Biochemist: The target is a DUF4251 domain-containing protein from Bacteroidota: MKKLAILLLSLSPLLGLAQDKTEPVTVAQMLTDHNYIFSAETALPQQGRMQQLTSEFDLTVTPDTIISYLPYFGRAFVAPVNPGEGGIKFTSVDFTYKEVKKKKKRWEITIEPRDAGSVQQLFLTVFDNGTASLRVNDRNRQSISFNGRVVAGPPRTKKGF

The starting design is a 63-residue minibinder: PSPAHRRGIQDLILAMIKVAKKVGMPKGELSRRLQVVDDATEEELARYQREFEVYRAEVERAQ

The predicted pose of the binder on its target:
Amino acid sequence: MKKLAILLLSLSPLLGLAQDKTEPVTVAQMLTDHNYIFSAETALPQQGRMQQLTSEFDLTVTPDTIISYLPYFGRAFVAPVNPGEGGIKFTSVDFTYKEVKKKKKRWEITIEPRDAGSVQQLFLTVFDNGTASLRVNDRNRQSISFNGRVVAGPPRTKKGF
Amino acid sequence: PSPAHRRGIQDLILAMIKVAKKVGMPKGELSRRLQVVDDATEEELARYQREFEVYRAEVERAQ
Repeated sequence: MKKLAILLLSLSPLLGLAQDKTEPVTVAQMLTDHNYIFSAETALPQQGRMQQLTSEFDLTVTPDTIISYLPYFGRAFVAPVNPGEGGIKFTSVDFTYKEVKKKKKRWEITIEPRDAGSVQQLFLTVFDNGTASLRVNDRNRQSISFNGRVVAGPPRTKKGF
Repeated sequence: PSPAHRRGIQDLILAMIKVAKKVGMPKGELSRRLQVVDDATEEELARYQREFEVYRAEVERAQ
């Protein structure tokens, strides 16, 4: 009866999955895995000049989560609930995700969160060389666009916590 | 917020989502809990991380 317990610990033949995961991830693979980061480099408000951004502004996309940390420049149609709160900063776990492949080298992605406040839609255009643009449509503010790049999302490890 | 602080918040959020899926937490409840973490100060983040570790350990034991 108790002889079976020993075998459970010999899962080691795992498979060299942990062996070498340093191969470059293509844009197609990032989109297939739904694990990528849009790194915003410039902001393009509807009025005013293009703004250069630091590398700390991005949109993270995983299969079940959207994390936005982006600035906002432009006009608000409705006063914000918290005066002084700016930016496009939220975490969504309830959203639709629609991808349309235009050619082998370009994808258009529409994300519509249901739990991101006034944000109605995120529209990504991604090219196979990694360049990308994002338009954010908002119920309460003028839309804003960003140019930048997509990179692979971080490995999903259990460490660090 | 420092880049390290923001990464700490993001890491906690992603870990919370993993556990929430395991226990079948409704999306509305999860969203409200994540909103609290999104705005955490450095001191609050450290506290939330400790509380989450305790909770995660309890979930693992209840399996």

Where do they meet?

Structural biologist: Binder helices 1 and 2 lie across target strands bearing T65, I67, Y69 and T91, and reach target V93 in a loop. Target D58, D64, D94 and D115 add acidic groups. All structures and binding outcomes here are computed estimates, not measurements.

Biochemist: Take binder mutations K18->T + K27->N + L30->F. K18, in helix 1, grazes target R156; K27 and L30, in helix 2, rest on target D94 and V93. Does this raise, lower or preserve binding?

Structural biologist: It lowers predicted binding sharply, leaving no reliable pose. The three effects can't be separated, and the starting design stays.

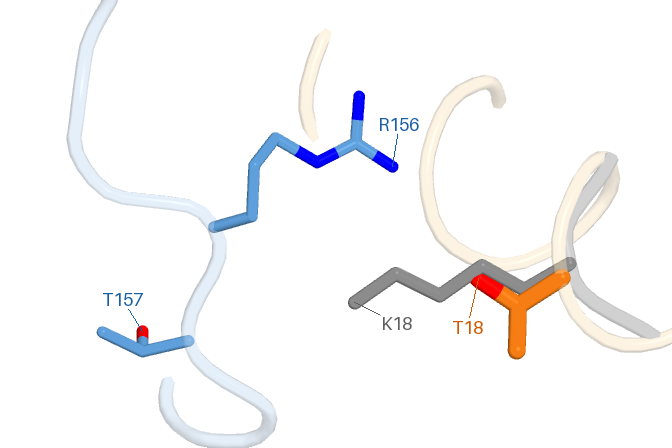
K18->T overlaid on the earlier pose near target R156 and T157, with the old side chain gray, the new orange and target residues blue. The close-ups each come from a single predicted structure, whose polar contacts are dashed; the text follows the consensus of the predictions, so the two can differ.

Biochemist: R6, in helix 1, forms a salt bridge with target D58 and leans on target Y69; A15 has no stable contact; L30 meets target V93. How does R6->Y + A15->I + L30->A look?

Structural biologist: Very poor; predicted binding deteriorates greatly, with no convincing placement. Losing the salt bridge or leucine's packing could contribute.

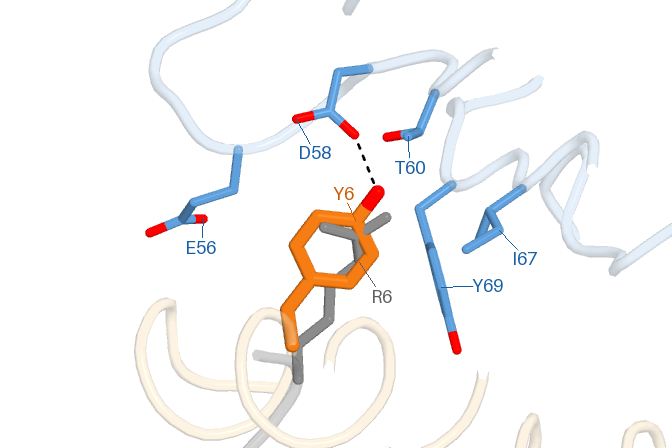
R6->Y with target E56, D58, T60, I67 and Y69.

Biochemist: Is binding diminished by K18->P alone, replacing the lysine that grazes target R156?

Structural biologist: No, it is predicted to be enhanced, making this the best design so far. Proline sits against target F161. A nonpolar ring meeting an aromatic one, or less positive charge near target R156, may outweigh proline's usual cost to a helix.

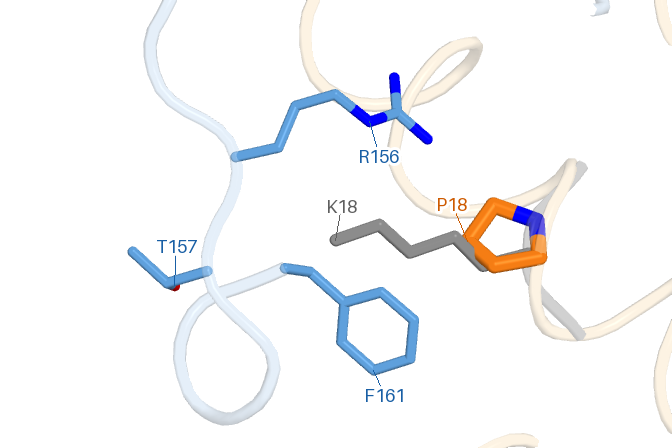
K18->P with target R156, T157 and F161.

Biochemist: Building on that, which direction does binding move with K27->Y, where lysine lies against target D94?

Structural biologist: Steeply downward in the prediction, with no dependable pose. A bulky neutral ring probably suits that aspartate less than a flexible, positive side chain.

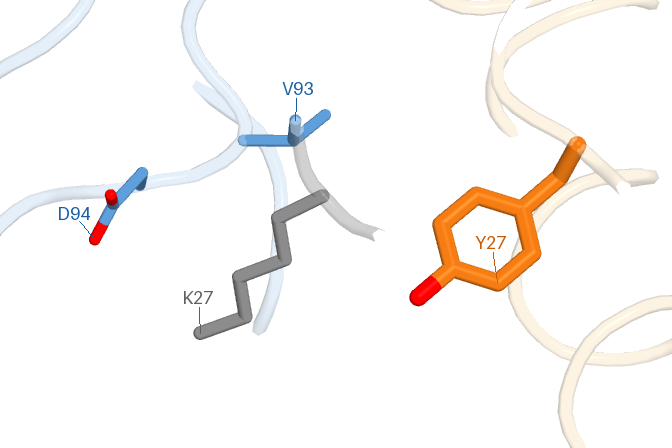
K27->Y overlaid on the earlier pose near target V93 and D94.

Biochemist: D38, in helix 2, hydrogen-bonds to target T91's backbone and side chain. Does D38->E raise, lower or preserve binding?

Structural biologist: It lowers predicted binding. Glutamate keeps those bonds and adds packing against target F90 and T91, but binder Q10 loses target I67. Accommodating the longer side chain may disturb helix 1's fit.

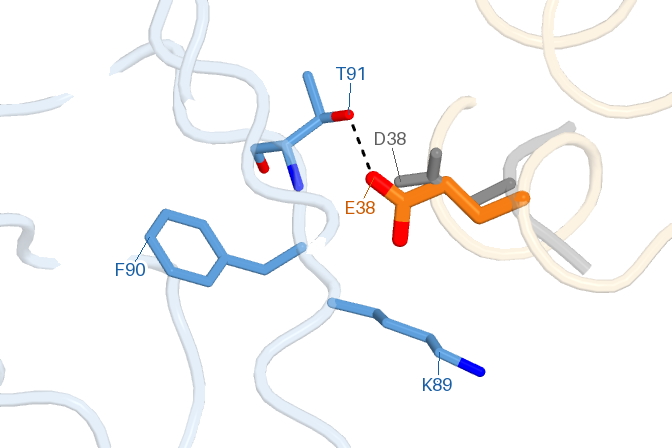
D38->E with target K89, F90 and T91.

Biochemist: Back at the lysine beside target D94, how does K27->L look?

Structural biologist: Poor; computed binding deteriorates. Leucine still touches target D94, but the binder moves, parting its I13 from target T91 and its P18 from target F161. Like tyrosine, leucine lacks the positive charge that this aspartate seems to prefer.

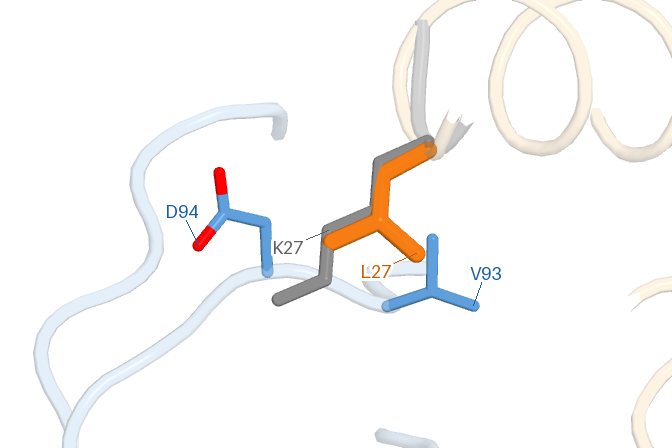
K27->L near target V93 and D94, with the old binder overlaid on the new pose.

Biochemist: I17, in helix 1, touches target T65 and V93. Is binding diminished in the I17->V variant?

Structural biologist: No; modelled binding is enhanced, and V17 is carried forward. Valine touches target D64 instead, while binder P18 loses target F161, so that contact seems dispensable. The smaller residue may fit more easily, though the contacts don't clearly explain the gain.

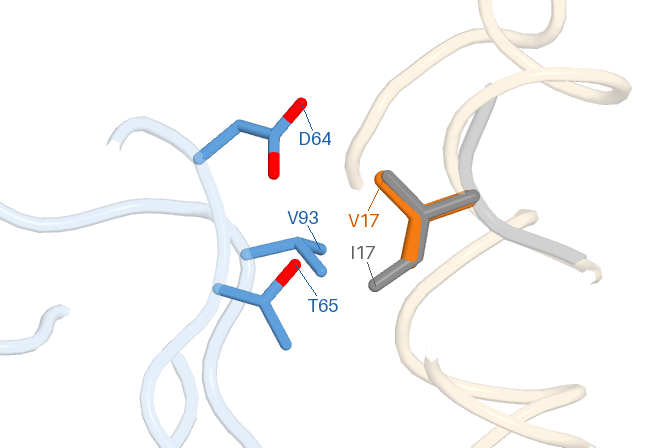
I17->V with target D64, T65 and V93.

Biochemist: Which direction does binding move with H5->M + V36->A + D38->G? H5, in helix 1, and V36, in helix 2, have no lasting contacts, while D38 has its hydrogen bonds to target T91.

Structural biologist: Upward in the prediction, so all three join the best design so far. None of the new residues steadily touches the target, leaving the gain unexplained, and no single mutation can take credit. In this combination, D38's hydrogen bonds are expendable.

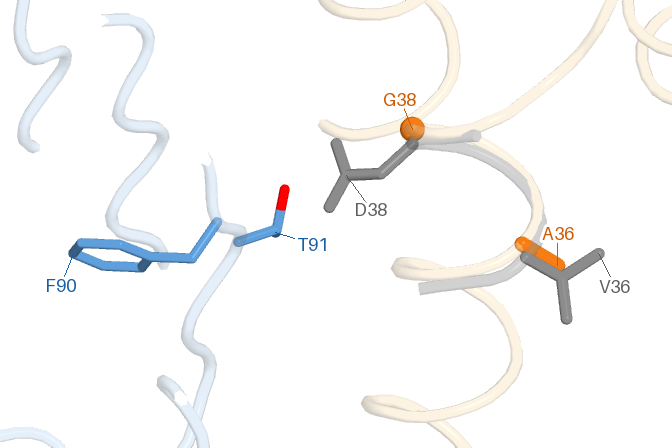
D38->G and V36->A with target F90 and T91.

Biochemist: Q10, in helix 1, now hydrogen-bonds to target T60 and rests against target I67. Does Q10->H raise, lower or preserve binding?

Structural biologist: It roughly preserves predicted binding. Histidine keeps both contacts and adds packing against T60. Its polar ring apparently does the same job as the amide, and Q10 stays.

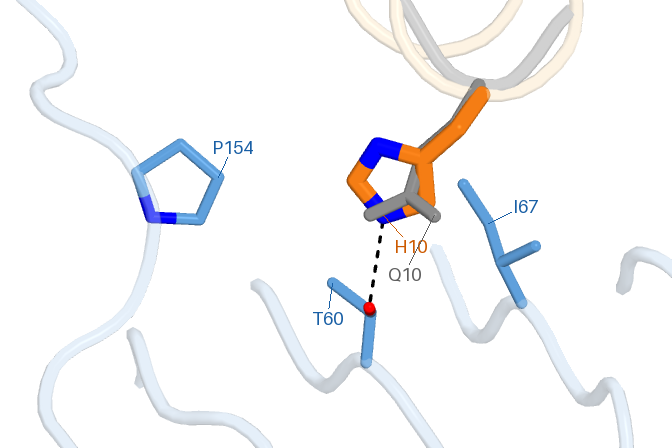
Q10->H with target T60, I67 and P154.

Biochemist: E60, in the binder's helix 3, has no regular partner on the target. How does E60->L look?

Structural biologist: Unremarkable, with expected binding about unchanged. Leucine reaches target F161, but that nonpolar contact seems to add little, and the mutation isn't kept.

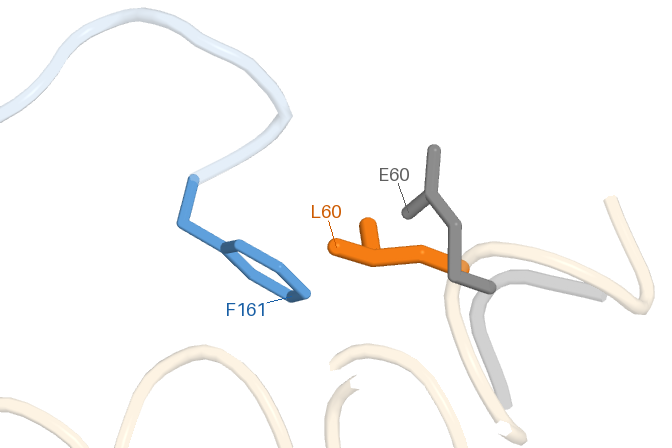
E60->L with target F161.

Biochemist: Is binding diminished by I13->L + L34->F + E60->Q? I13, in helix 1, lies on target I67 and T91; L34, in helix 2, also meets T91; E60 has no stable contact.

Structural biologist: Yes, greatly diminished in the prediction, and no credible pose emerges. Reshaping two side chains around target T91 may spoil a close fit, though the individual effects are unknown.

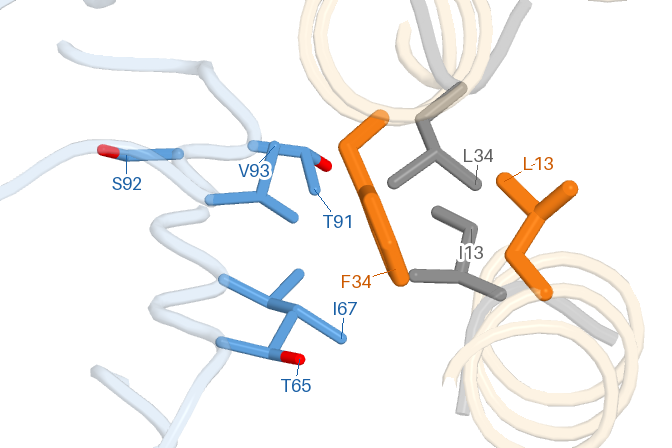
L34->F and I13->L overlaid on the earlier pose near target T65, I67, T91, S92 and V93.

Biochemist: Besides engaging target D58 and Y69, binder R6 now hydrogen-bonds to target E56's backbone. Which direction does binding move with R6->P?

Structural biologist: Downward, as computed. Proline holds none of those contacts, and the binder settles differently. It probably lacks the reach, charge and hydrogen-bond donors that suit arginine to this acidic patch.

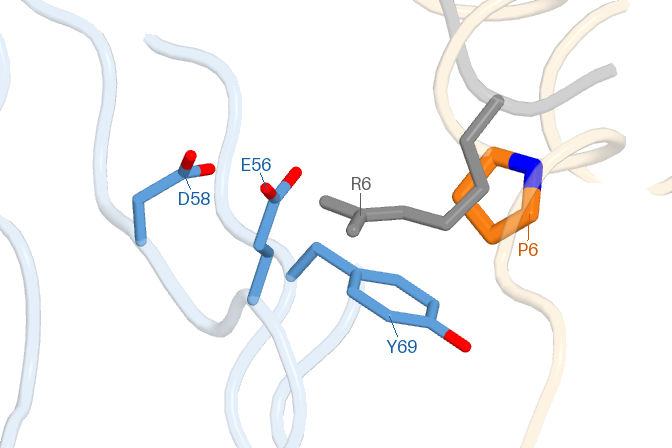
R6->P with target E56, D58 and Y69.

Biochemist: Does R6->Q + L34->F + G38->L raise, lower or preserve binding? It replaces that same arginine, the leucine on target T91 and a glycine with no steady contact.

Structural biologist: It lowers modelled binding greatly. Glutamine retains target E56 and Y69 but loses the salt bridge. F34 moves onto target I67, K89 and F90, and L38 meets target Y69 and K89. Binder Q10 gains a hydrogen bond to target D58 and V17 reaches target V93, but L30 trades V93 for target T91, and S31 loses target D115. The added bulk may displace helix 2, at a cost the new contacts don't repay.

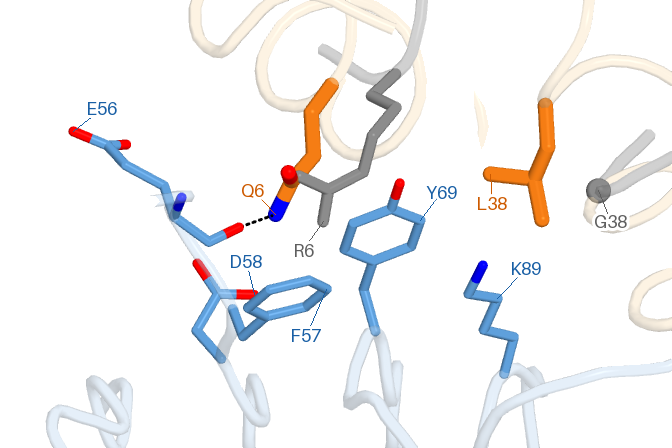
R6->Q and G38->L with target E56, F57, D58, Y69 and K89.

Biochemist: How does L30->Y look, replacing the leucine against target V93?

Structural biologist: Very poor; predicted binding falls steeply. Tyrosine still meets V93, but the binder repositions and its S31 no longer presses against target D115. The large ring is probably too bulky here.

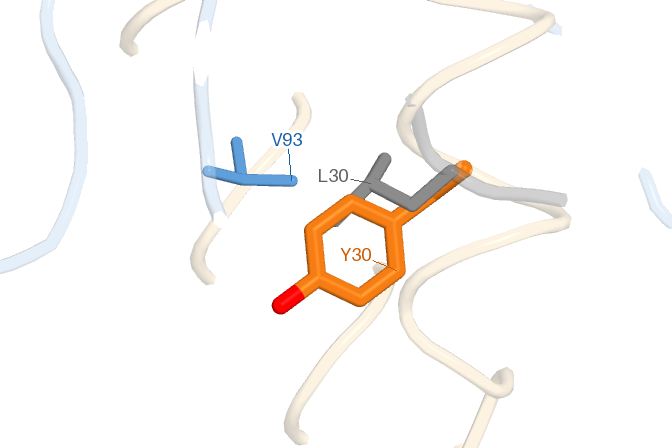
L30->Y beside target V93, with the old binder overlaid on the new pose.

Biochemist: Is binding diminished by E60->K, at the helix 3 glutamate with no regular target partner?

Structural biologist: Yes, it is predicted to be severely diminished, with no trustworthy placement. Direct contacts don't explain that. Since leucine is tolerated, adding positive charge may matter more than losing the acid.

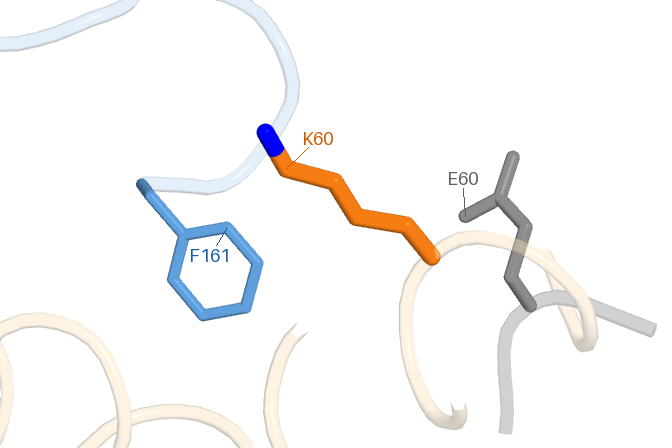
E60->K with target F161.

Biochemist: Binder R56, also in helix 3, makes no lasting target contact. Which direction does binding move with R56->H?

Structural biologist: Nowhere much; the prediction stays about flat. Histidine doesn't engage the target either, which probably explains it. R56 stays.

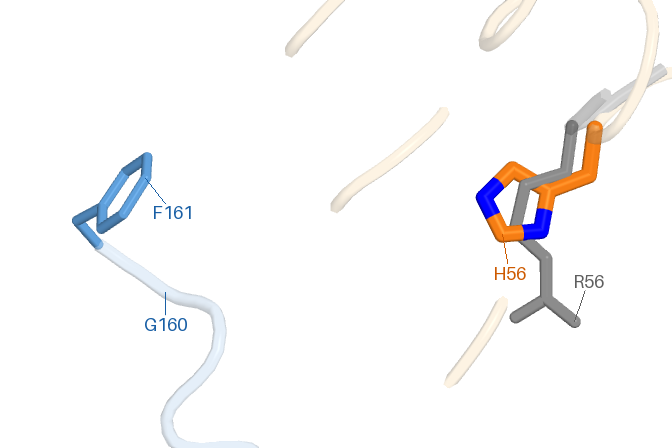
R56->H with target G160 and F161.

Biochemist: Does L34->F + R56->S + E60->R raise, lower or preserve binding? Of the old residues, only L34 steadily touches the target, at T91.

Structural biologist: It lowers computed binding sharply. None of the new residues holds a contact and the pose changes, breaking binder Q10's hydrogen bond to target T60 and I13's packing on target T91. Bulk at 34 and positive charge at 60 are both plausible causes.

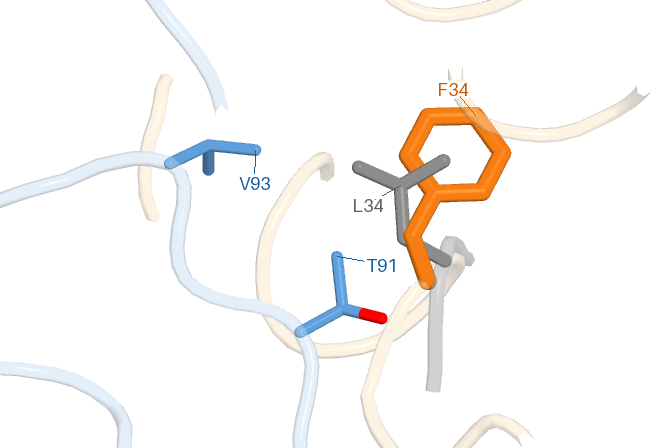
L34->F with target T91 and V93.

Biochemist: P1, in the binder's opening loop, just brushes target Y69. How does P1->N look?

Structural biologist: Unremarkable, with predicted binding about the same, so P1 stays. Asparagine makes no stable contact, suggesting that the original touch contributes little.

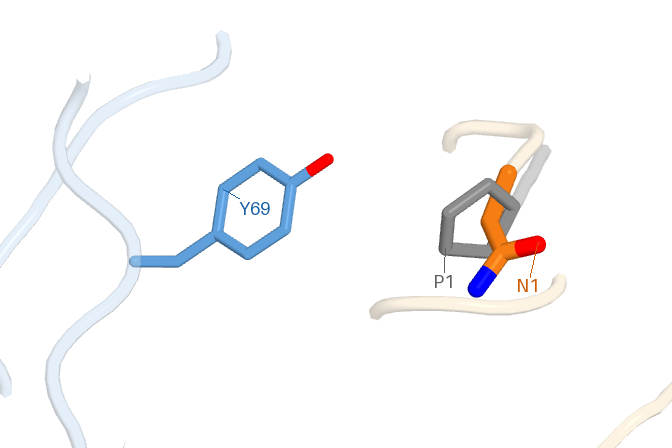
P1->N with target Y69.

Biochemist: Which design is best overall?

Structural biologist: The one carrying H5->M + I17->V + K18->P + V36->A + D38->G. It has a confidently modelled interface and is predicted to bind far better than the start: PSPAMRRGIQDLILAMVPVAKKVGMPKGELSRRLQAVGDATEEELARYQREFEVYRAEVERAQ

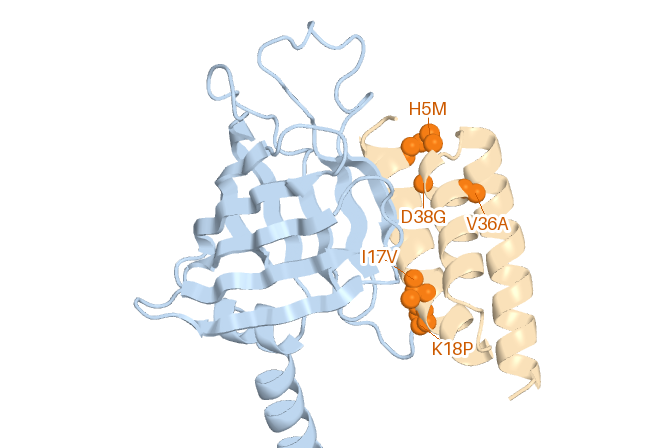
The final complex, with the target pale blue, the binder pale orange and side chains that differ from the start as orange spheres.

Biochemist: What does this target want from a binder?

Structural biologist: The predictions favor a center of medium-sized aliphatic side chains: binder I13 on target I67 and T91, L14 on target T65, I67 and P154, L30 on target V93, and L34 on target T91.

Around it they favor positive residues facing aspartates: binder R6, K21 and K27 form salt bridges with target D58, D64 and D94, respectively. Binder S31 hydrogen-bonds to target D115, and either glutamine or histidine at 10 serves target T60. The case for binder L14, K21 and S31 rests on contacts alone.

They also favor valine at 17, proline at 18 and, as a set, methionine at 5 with small residues at 36 and 38. They argue against replacing R6 or K27, or putting tyrosine at 30, glutamate at 38 or lysine at 60. Phenylalanine at 34 is suspect too, although it appears only alongside other mutations.